Mutational analysis of a nanobody against a Halomonas PqqD family protein

The target was a PqqD family protein from Halomonas, possibly a single domain of it: MMINSGSIVRRNPVIIAAGVDEEIVMMSSDCGQYFGLSSVAAHIWRLMEEPVRIDTLVELLCEHYDIDPASCEADTLDFAKKMLDAGLFEEINY

The starting binder was a 117-residue nanobody: QVQLQESGGGLVQAGGSLRLSCKASGITLSDSLVTWYRQAPGKERELVALIFDGGFTFTVDSVKGRFTISRDNVQNTVYLEMNNLKPEDTAVYYCNAFPFGRFRDYWGQGTQVTVSS

This is the structural model for those sequences.
């Protein structure tokens, strides 16, 4: 899946999620299993209440984690690609 | 300081099974997003399976039902259990860890899996 810093991603609307303290509890419609996101993954999920450009997500995460911008961009893109492949995120194409 | 060591690869006949291991030091895999990738000769590296810090797993369609990713938190090790192997599964398999506390990727050196017909 090819995405770049200008891509727009959002939570996949088929994922049912609820916050519990600092964690997110999710249910996959595929098999009815519950699973969780914690720490950074839960933080990123919460930042995506609305669709977000990857470069905006990079800025938010780099500021929060005080990371070199070039490394943060590459790692954020890699994370987003993994989420897209796993069906947790989806890309919005205009 | 951070090291990922894959093991468990080898030569196996079609229909056979292998279990790959990715043992980590310097990071905690239960606080990481861990991904198995593979790269066949002349092809791009592709995602095979991943496991989140909370236990959510994903496996790509081409290996769904045949490969299972799992984690042993005591051993700080992630596994890829590969069943009903096919010649097209032949590749170098790489472990990738993304520890959320550090927000950067770490890679193992890879382990060769060769499936003969």
């Amino acid at each position: 899946m090819m995405i770049n810093s200008g891509s727009i991603v959002r939570r996949n609307p088929v994922i049912i999620a609820a916050g519990v303290d600092e964690e997110i509890v999710m249910m996959s419609s595929d098999c009815g299993q519950y699973f969780g996101l914690s720490s950074v993954a839960a933080h990123i999920w919460r930042l995506m209440e609305e669709p977000v450009r990857i470069d905006t997500l990079v800025e938010l995460l780099c500021e929060h984690y005080d990371i070199d911008p070039a490394s943060c961009e590459a790692d954020t893109l890699d994370f987003a690609k993994k989420m897209l492949d796993a069906g947790l995120f989806e890309e919005i194409n205009y | 300081q951070v090291q990922l060591q894959e093991s468990g690869g080898g030569l196996v006949q079609a229909g056979g099974s292998l279990r790959l291991s990715c043992k980590a030091s310097g990071i905690t895999l239960s606080d990481s997003l861990v991904t198995w990738y593979r790269q066949a000769p002349g092809k791009e590296r592709e995602l095979v399976a991943l496991i989140f810090d909370g236990g959510f797993t994903f496996t790509v369609d081409s290996v769904k039902g045949r490969f299972t990713i799992s984690r042993d938190n005591v051993q700080n090790t992630v596994y890829l259990e590969m069943n009903n192997l096919k010649p097209e599964d032949t590749a170098v398999y790489y472990c990738n860890a993304f520890p959320f506390g550090r927000f950067r990727d770490y890679w193992g050196q890879g382990t060769q899996v060769t499936v003969s017909s």

The target site comprised a strand from Tyr34 to Leu37, helical segments spanning Val40 to Ile44, Leu61 to Tyr65 and Cys72 to Ala86, and adjoining loops. All structures and binding effects described here were computed, not measured. Numbering is sequential along each chain rather than by an antibody scheme. Each candidate carried mutations in the binder and was compared with the template, the best design up to that point. The starting nanobody, which had no reliably modelled binding position, was the initial template.

(1) Tryptophan in place of Leu50, valine in place of Phe52 and tyrosine in place of Phe58 were predicted to diminish binding. Neither the template nor this CDR2 variant docked reliably, so no contact could explain the difference.

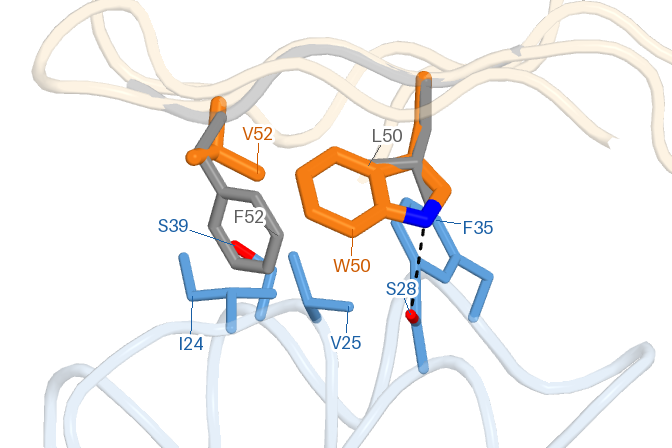
Trp50 and Val52 near target Ile24, Val25 and Phe35, with the old binder laid onto the new pose; old side chains are gray, new ones orange and target residues blue. The close-ups each come from a single predicted structure, whose polar contacts are dashed; the text follows the consensus of the predictions, so the two can differ.

(2) With methionine in place of Phe52, tyrosine in place of Phe100 and valine in place of Arg104, predicted binding was weaker. The binding position remained uncertain, leaving the cause unresolved.

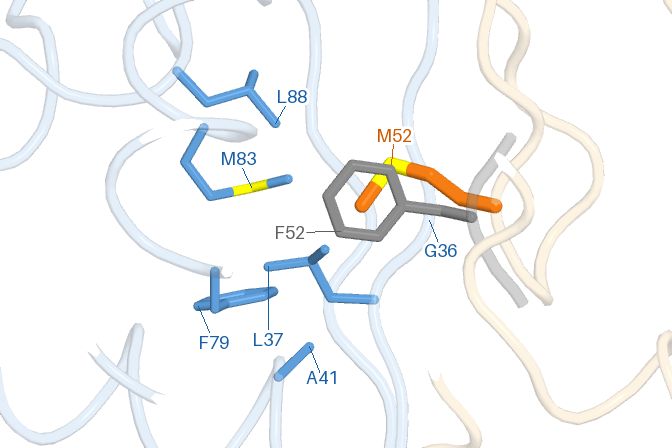
Methionine in place of Phe52, with target Leu37, Ala41 and Met83.

(3) Leucine in place of Thr35, arginine in place of Phe103 and serine in place of Asp105 were predicted to be deleterious. Again there was no dependable interface to interpret, and the starting template stayed.

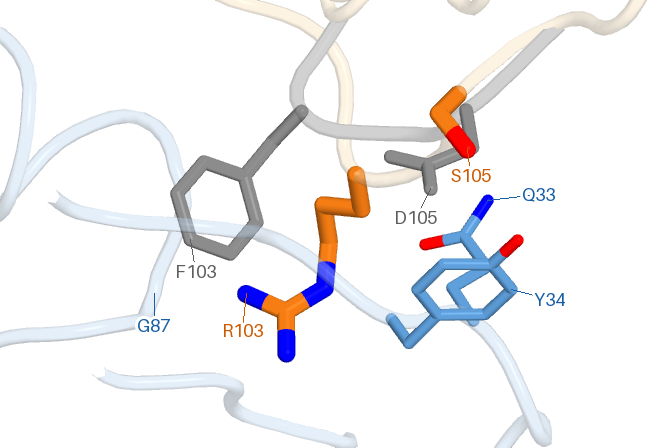
Arg103 and Ser105 near target Gln33, Tyr34 and Gly87, with the old binder laid onto the new pose.

(4) Tyrosine in place of Phe103 and asparagine in place of Asp105 were predicted to boost binding. A defined complex emerged. In CDR3, Tyr103 lay against target Val40, Leu61, Ile67, Cys72 and Asp75 and hydrogen-bonded to target Thr76, so its ring suited a largely nonpolar pocket while its hydroxyl found a partner. Binder Asn105 hydrogen-bonded to target Asp75 and Lys82. A neutral amide can both donate and accept hydrogen bonds, whereas the original aspartate may have been repelled by Asp75. The pair, whose contributions were not separated, entered the template.

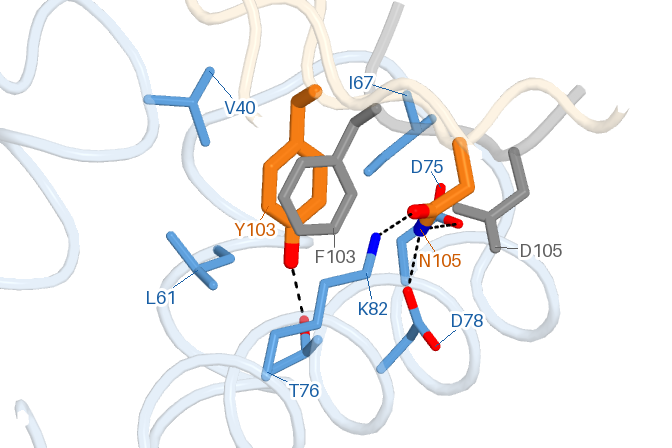
Tyr103 and Asn105, with target Val40, Leu61, Asp75, Thr76 and Lys82.

(5) Asparagine in place of Gly54 and glutamate in place of Phe56 made predicted binding much weaker. In the template's CDR2, Gly54 had grazed the target strand from Tyr34 to Gly36, and Phe56 had rested on target Phe35. The candidate had no reliable placement, so how the polar replacements met that strand was unclear.

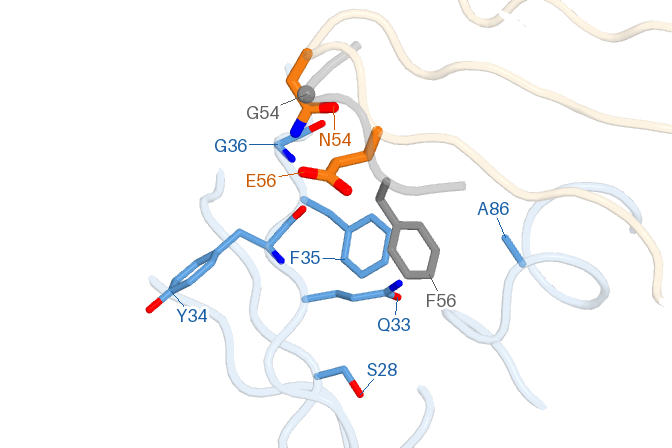
Asn54 and Glu56, with target Tyr34, Phe35 and Gly36.

(6) Alanine in place of Pro99 and proline in place of Gly101 were predicted to be beneficial. Neither new residue touched the target consistently, although Gly101 had brushed target Ser39. Nearby, binder Phe98 gained contact with target Asp75, and binder Phe100 with target Val40 and Phe79, while framework Tyr37 lost a hydrogen bond to target Asp78. Because proline restricts the backbone, moving it may have reshaped CDR3 and presented these rings better. This candidate became the template.

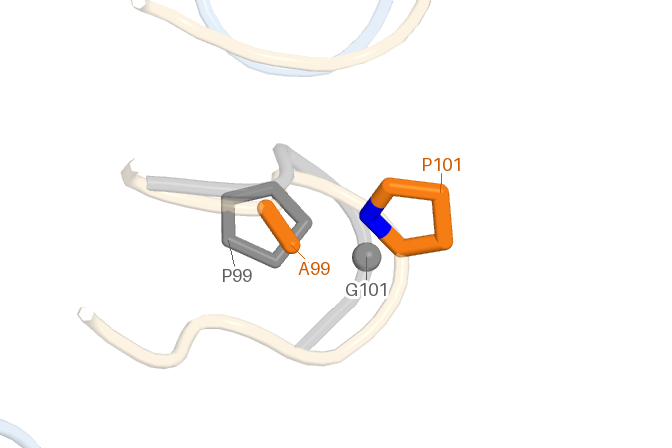
Ala99 and Pro101, with the old binder laid onto the new pose and no target residue close enough to be drawn.

(7) Aspartate in place of Thr35 and valine in place of Tyr103 were predicted to diminish binding sharply. Binder Thr35 had only skimmed target Lys82, but Tyr103 had occupied the pocket, which now included target Tyr65. No dependable complex remained. Valine has neither the reach nor the hydroxyl of tyrosine, a plausible cause, although the added charge may also have mattered.

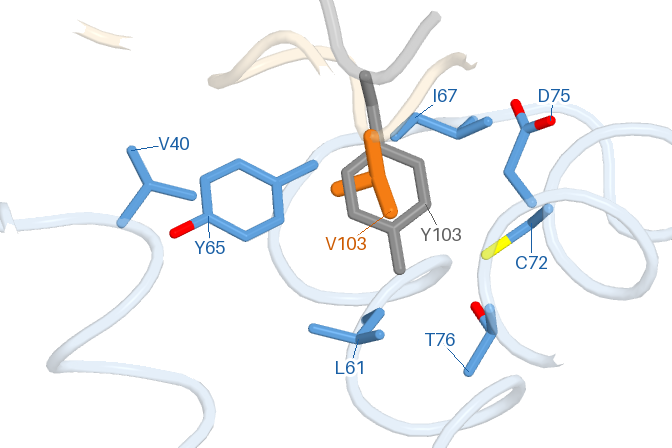
Valine in place of Tyr103, with target Val40, Leu61, Tyr65 and Thr76.

(8) Phenylalanine in place of both Leu50 and Tyr103 was predicted to be deleterious. Binder Phe50 packed on target Lys82 and Ala86, which leucine had scarcely reached, and binder Thr35 gained a hydrogen bond to that lysine. However, Phe103 lost the hydrogen bond to target Thr76 and the contacts with target Tyr65 and Cys72. Binder Tyr37, Phe52 and Phe100 also shed contacts. The hydroxyl may therefore have helped to seat the ring.

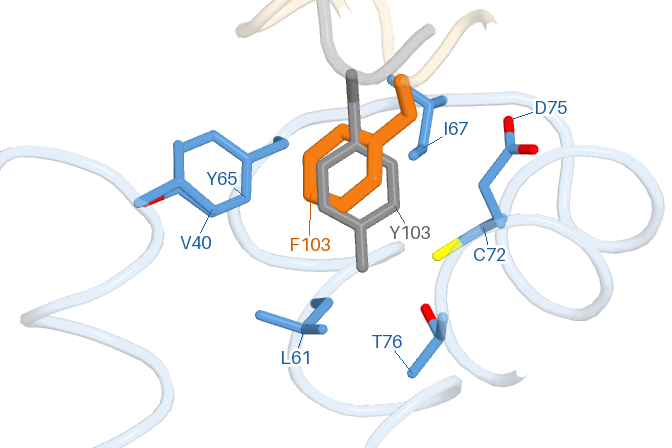
Phenylalanine in place of Tyr103, with target Tyr65, Cys72 and Thr76.

(9) With tyrosine in place of Leu33 and arginine in place of Phe100, predicted binding was far weaker. Leu33, in CDR1, had lain against target Phe79 and Lys82, while Phe100 had covered target Val40, Ala41 and Phe79. The candidate could not be placed confidently. Extra bulk at one position and a charge at the other probably suited this mostly hydrophobic patch poorly.

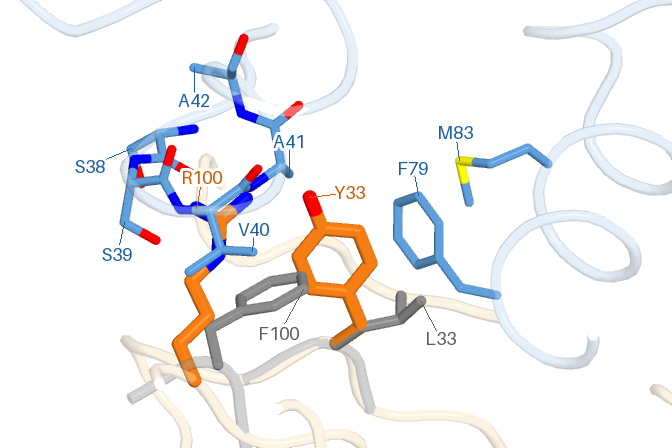
Tyr33 and Arg100 near target Val40, Ala41 and Phe79, with the variant laid onto the earlier design's pose.

(10) Asparagine in place of Gly54, glutamate in place of Phe56 and glycine in place of Pro101 were predicted to boost binding greatly. Asn54 and Glu56 both hydrogen-bonded to the backbone of target Gly36, which binder Gly54 had only grazed. Glu56 also packed on target Gly36 and Phe35, without the old ring's contact with target Leu88. An exposed strand offers backbone partners to such polar side chains. Binder Gly101 made no steady contact, but Phe100 reached target Ser39 and the Asn105 backbone bonded to target Asp75, while a few packing contacts were lost elsewhere.

This candidate became the template. It differed from candidate 5 only by alanine in place of Pro99, so that alanine was decisive in this setting. Since it had no steady target contact, it presumably acted through the shape of CDR3.

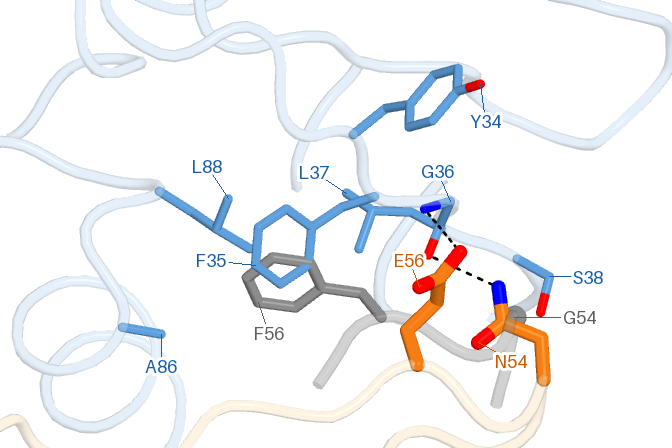
Asn54 and Glu56, with target Phe35, Gly36 and Leu37.

(11) Glutamate in place of Phe98 and methionine in place of Phe100 were predicted to be strongly deleterious. The rings had rested on target Phe79 and on target Ser39 and Val40, respectively, and without them the binding position became uncertain. Glutamate was probably a poor partner for an aromatic surface flanked by target Asp75 and Asp78, and flexible methionine may not have substituted for a flat ring.

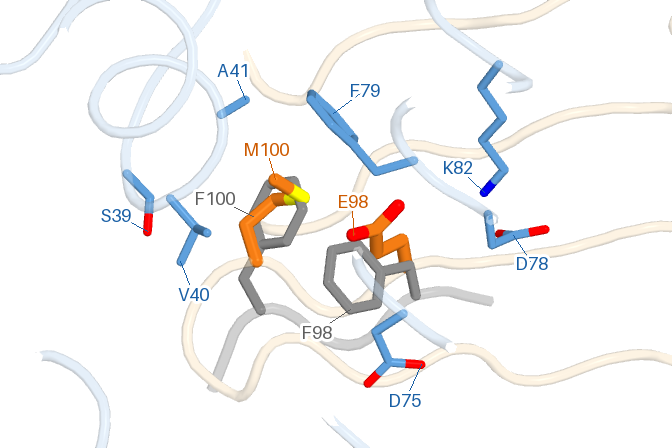
Glu98 and Met100, with target Val40, Asp75, Asp78 and Phe79.

(12) Phenylalanine in place of Glu56 and threonine in place of Phe58 left predicted binding much weaker. Phe56 still touched target Phe35 but could not supply the hydrogen bond to target Gly36. The smaller Thr58 kept contact with target Ala86 and lost target Asp85. Elsewhere, the Asn105 backbone bond to target Asp75 disappeared and packing shifted. Both CDR2 mutations removed interactions, so either could have been responsible.

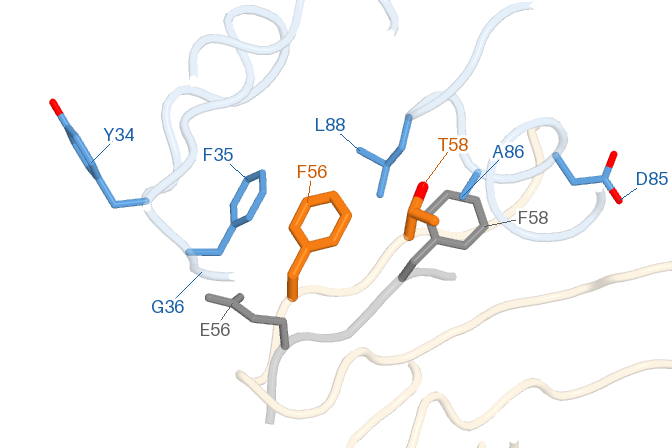
Phe56 and Thr58, with target Phe35, Gly36, Asp85 and Ala86.

(13) Phenylalanine in place of Glu56, threonine in place of Phe58 and phenylalanine in place of Tyr103 were predicted to diminish binding severely. Candidate 12 had retained a defined complex, whereas this one did not. The only difference between them was the Tyr103 hydroxyl, which supported an anchoring role for its hydrogen bond to target Thr76.

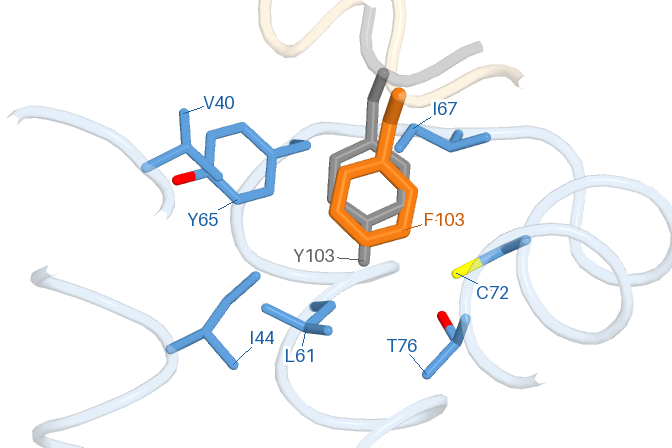
Phenylalanine in place of Tyr103, with target Val40, Leu61, Ile67 and Thr76.

(14) Proline in place of Thr57, serine in place of Phe100 and lysine in place of Tyr103 were predicted to be highly deleterious. Binder Thr57 had made only marginal contact with target Phe35, but both aromatic residues had packed on target Val40. No reliable complex was obtained. Serine probably left that surface uncovered, lysine brought charge to a largely nonpolar pocket, and proline may have distorted CDR2.

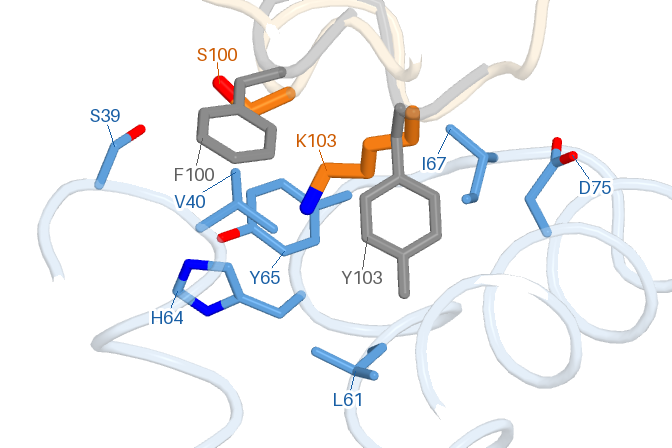
Ser100 and Lys103 near target Val40, Leu61 and Tyr65, with the variant laid onto the earlier design's pose.

(15) With histidine in place of Leu50, serine in place of Phe52 and threonine in place of Asn54, predicted binding fell steeply. Leu50 had been peripheral, but Phe52 had packed on target Leu37, Ala41 and Met83, and Asn54 had bonded to the target Gly36 backbone. The candidate did not dock convincingly. Serine was probably too small and polar for that hydrophobic patch, and threonine perhaps too short to reach the strand.

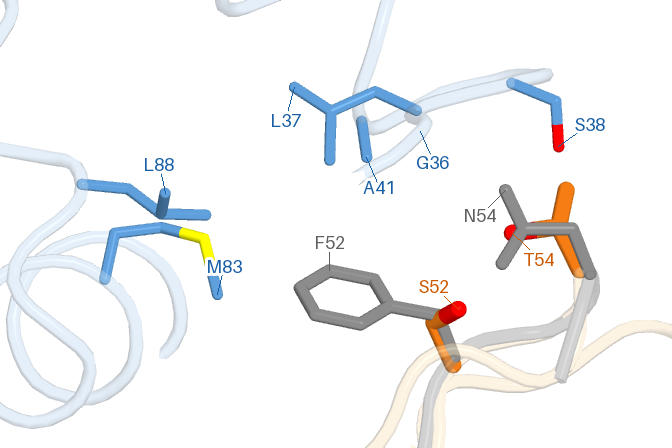
Ser52 and Thr54 near target Gly36, Leu37, Ala41 and Met83, with the variant laid onto the earlier design's pose.

(16) Threonine in place of Leu33, tyrosine in place of Phe58 and phenylalanine in place of Tyr103 were predicted to diminish binding greatly. The modelled placement became unreliable. The mutations shortened the side chain against target Phe79 and Lys82, altered the ring on target Asp85 and Ala86, and removed the partner of target Thr76, so no single cause could be assigned.

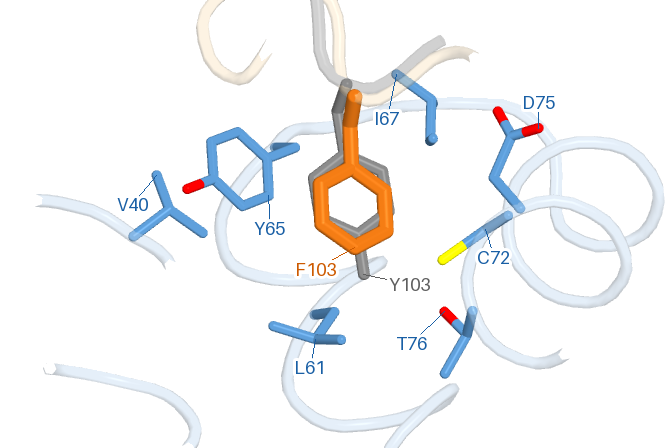
Phenylalanine in place of Tyr103, with target Leu61, Tyr65, Cys72 and Thr76.

(17) Tyrosine in place of Phe58 and lysine in place of Arg104 gave far weaker predicted binding. Phe58 had lain on target Asp85 and Ala86, and Arg104 had just brushed target Asp75. Both mutations were conservative, and these contacts did not explain the loss of a defined complex.

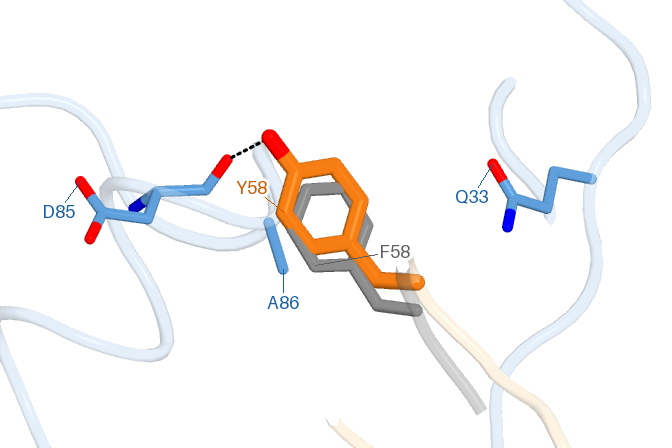
Tyrosine in place of Phe58, with target Gln33, Asp85 and Ala86.

(18) Serine in place of Asp53 and leucine in place of Tyr103 were predicted to be markedly deleterious. The original residues had hydrogen-bonded to target Ser38 and Thr76, respectively, and the candidate had no dependable binding position. Leucine preserved hydrophobicity but lacked both ring and hydroxyl, while serine may have been too short to take over from aspartate.

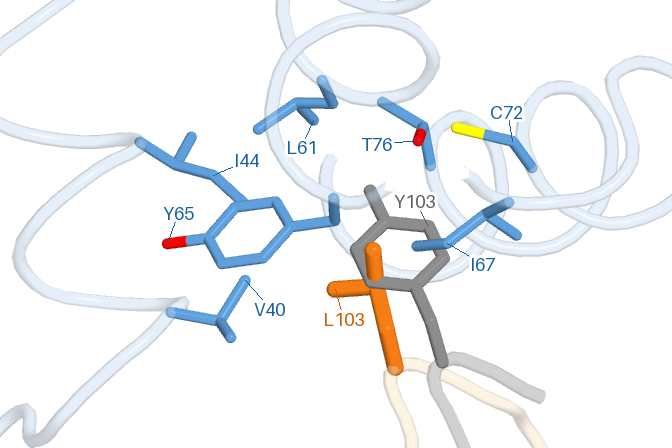
Leucine in place of Tyr103, with target Val40, Leu61, Tyr65 and Thr76.

(19) With tyrosine in place of both Phe52 and Phe98, predicted binding was much weaker. The phenylalanines had met nonpolar target residues: Leu37, Ala41 and Met83 for the first, and Phe79 for the second. The complex became uncertain. Unlike the hydroxyl at binder position 103, the added hydroxyls may have lacked room or a polar partner.

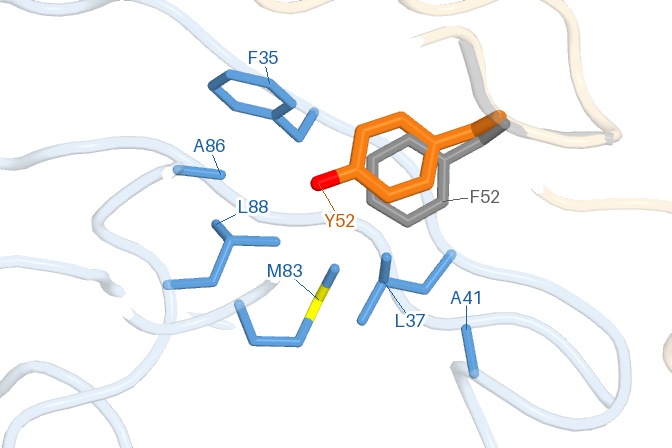
Tyr52 near target Leu37, Ala41 and Met83, with the variant laid onto the earlier design's pose.

Candidate 10 was the best design overall, with far stronger predicted binding than the start and a moderately confident modelled interface. It carried Asn54, Glu56, Ala99, Tyr103 and Asn105 as its mutations: QVQLQESGGGLVQAGGSLRLSCKASGITLSDSLVTWYRQAPGKERELVALIFDNGETFTVDSVKGRFTISRDNVQNTVYLEMNNLKPEDTAVYYCNAFAFGRYRNYWGQGTQVTVSS

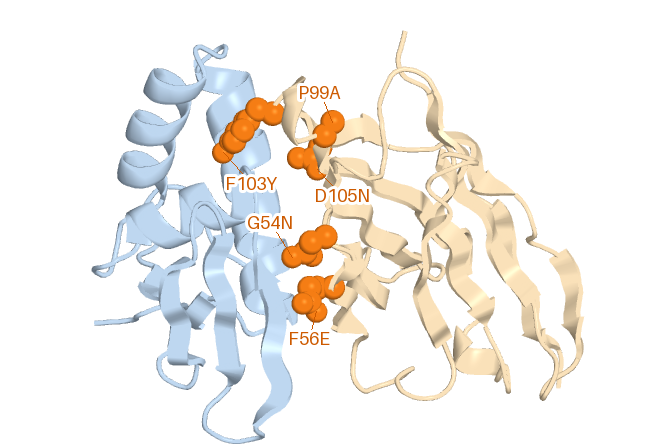
The whole final complex, with the target pale blue, the binder pale orange and side chains that differ from the start as orange spheres.

The predictions favored a binder with tyrosine at position 103, its ring among target Val40, Leu61, Tyr65, Ile67 and Cys72 and its hydroxyl bonded to target Thr76. They favored a neutral amide at 105 between target Asp75 and Lys82, and polar Asp53, Asn54 and Glu56 facing target Ser38 and the Gly36 backbone. The Asn54 and Glu56 pair helped with alanine at binder position 99, but not with proline. Nonpolar packing came from binder Phe52 on target Leu37, Ala41 and Met83, Leu33 and Phe98 on target Phe79, Phe100 on target Val40, and Phe58 on target Asp85 and Ala86. Binder Tyr37, Leu47 and Asn96 also engaged target Lys82.

The predictions disfavored every replacement tried for Tyr103, as well as smaller, charged or hydroxyl-bearing substitutes for the packing phenylalanines. Because mutations were tested in groups, most of these preferences remain inferences about individual positions.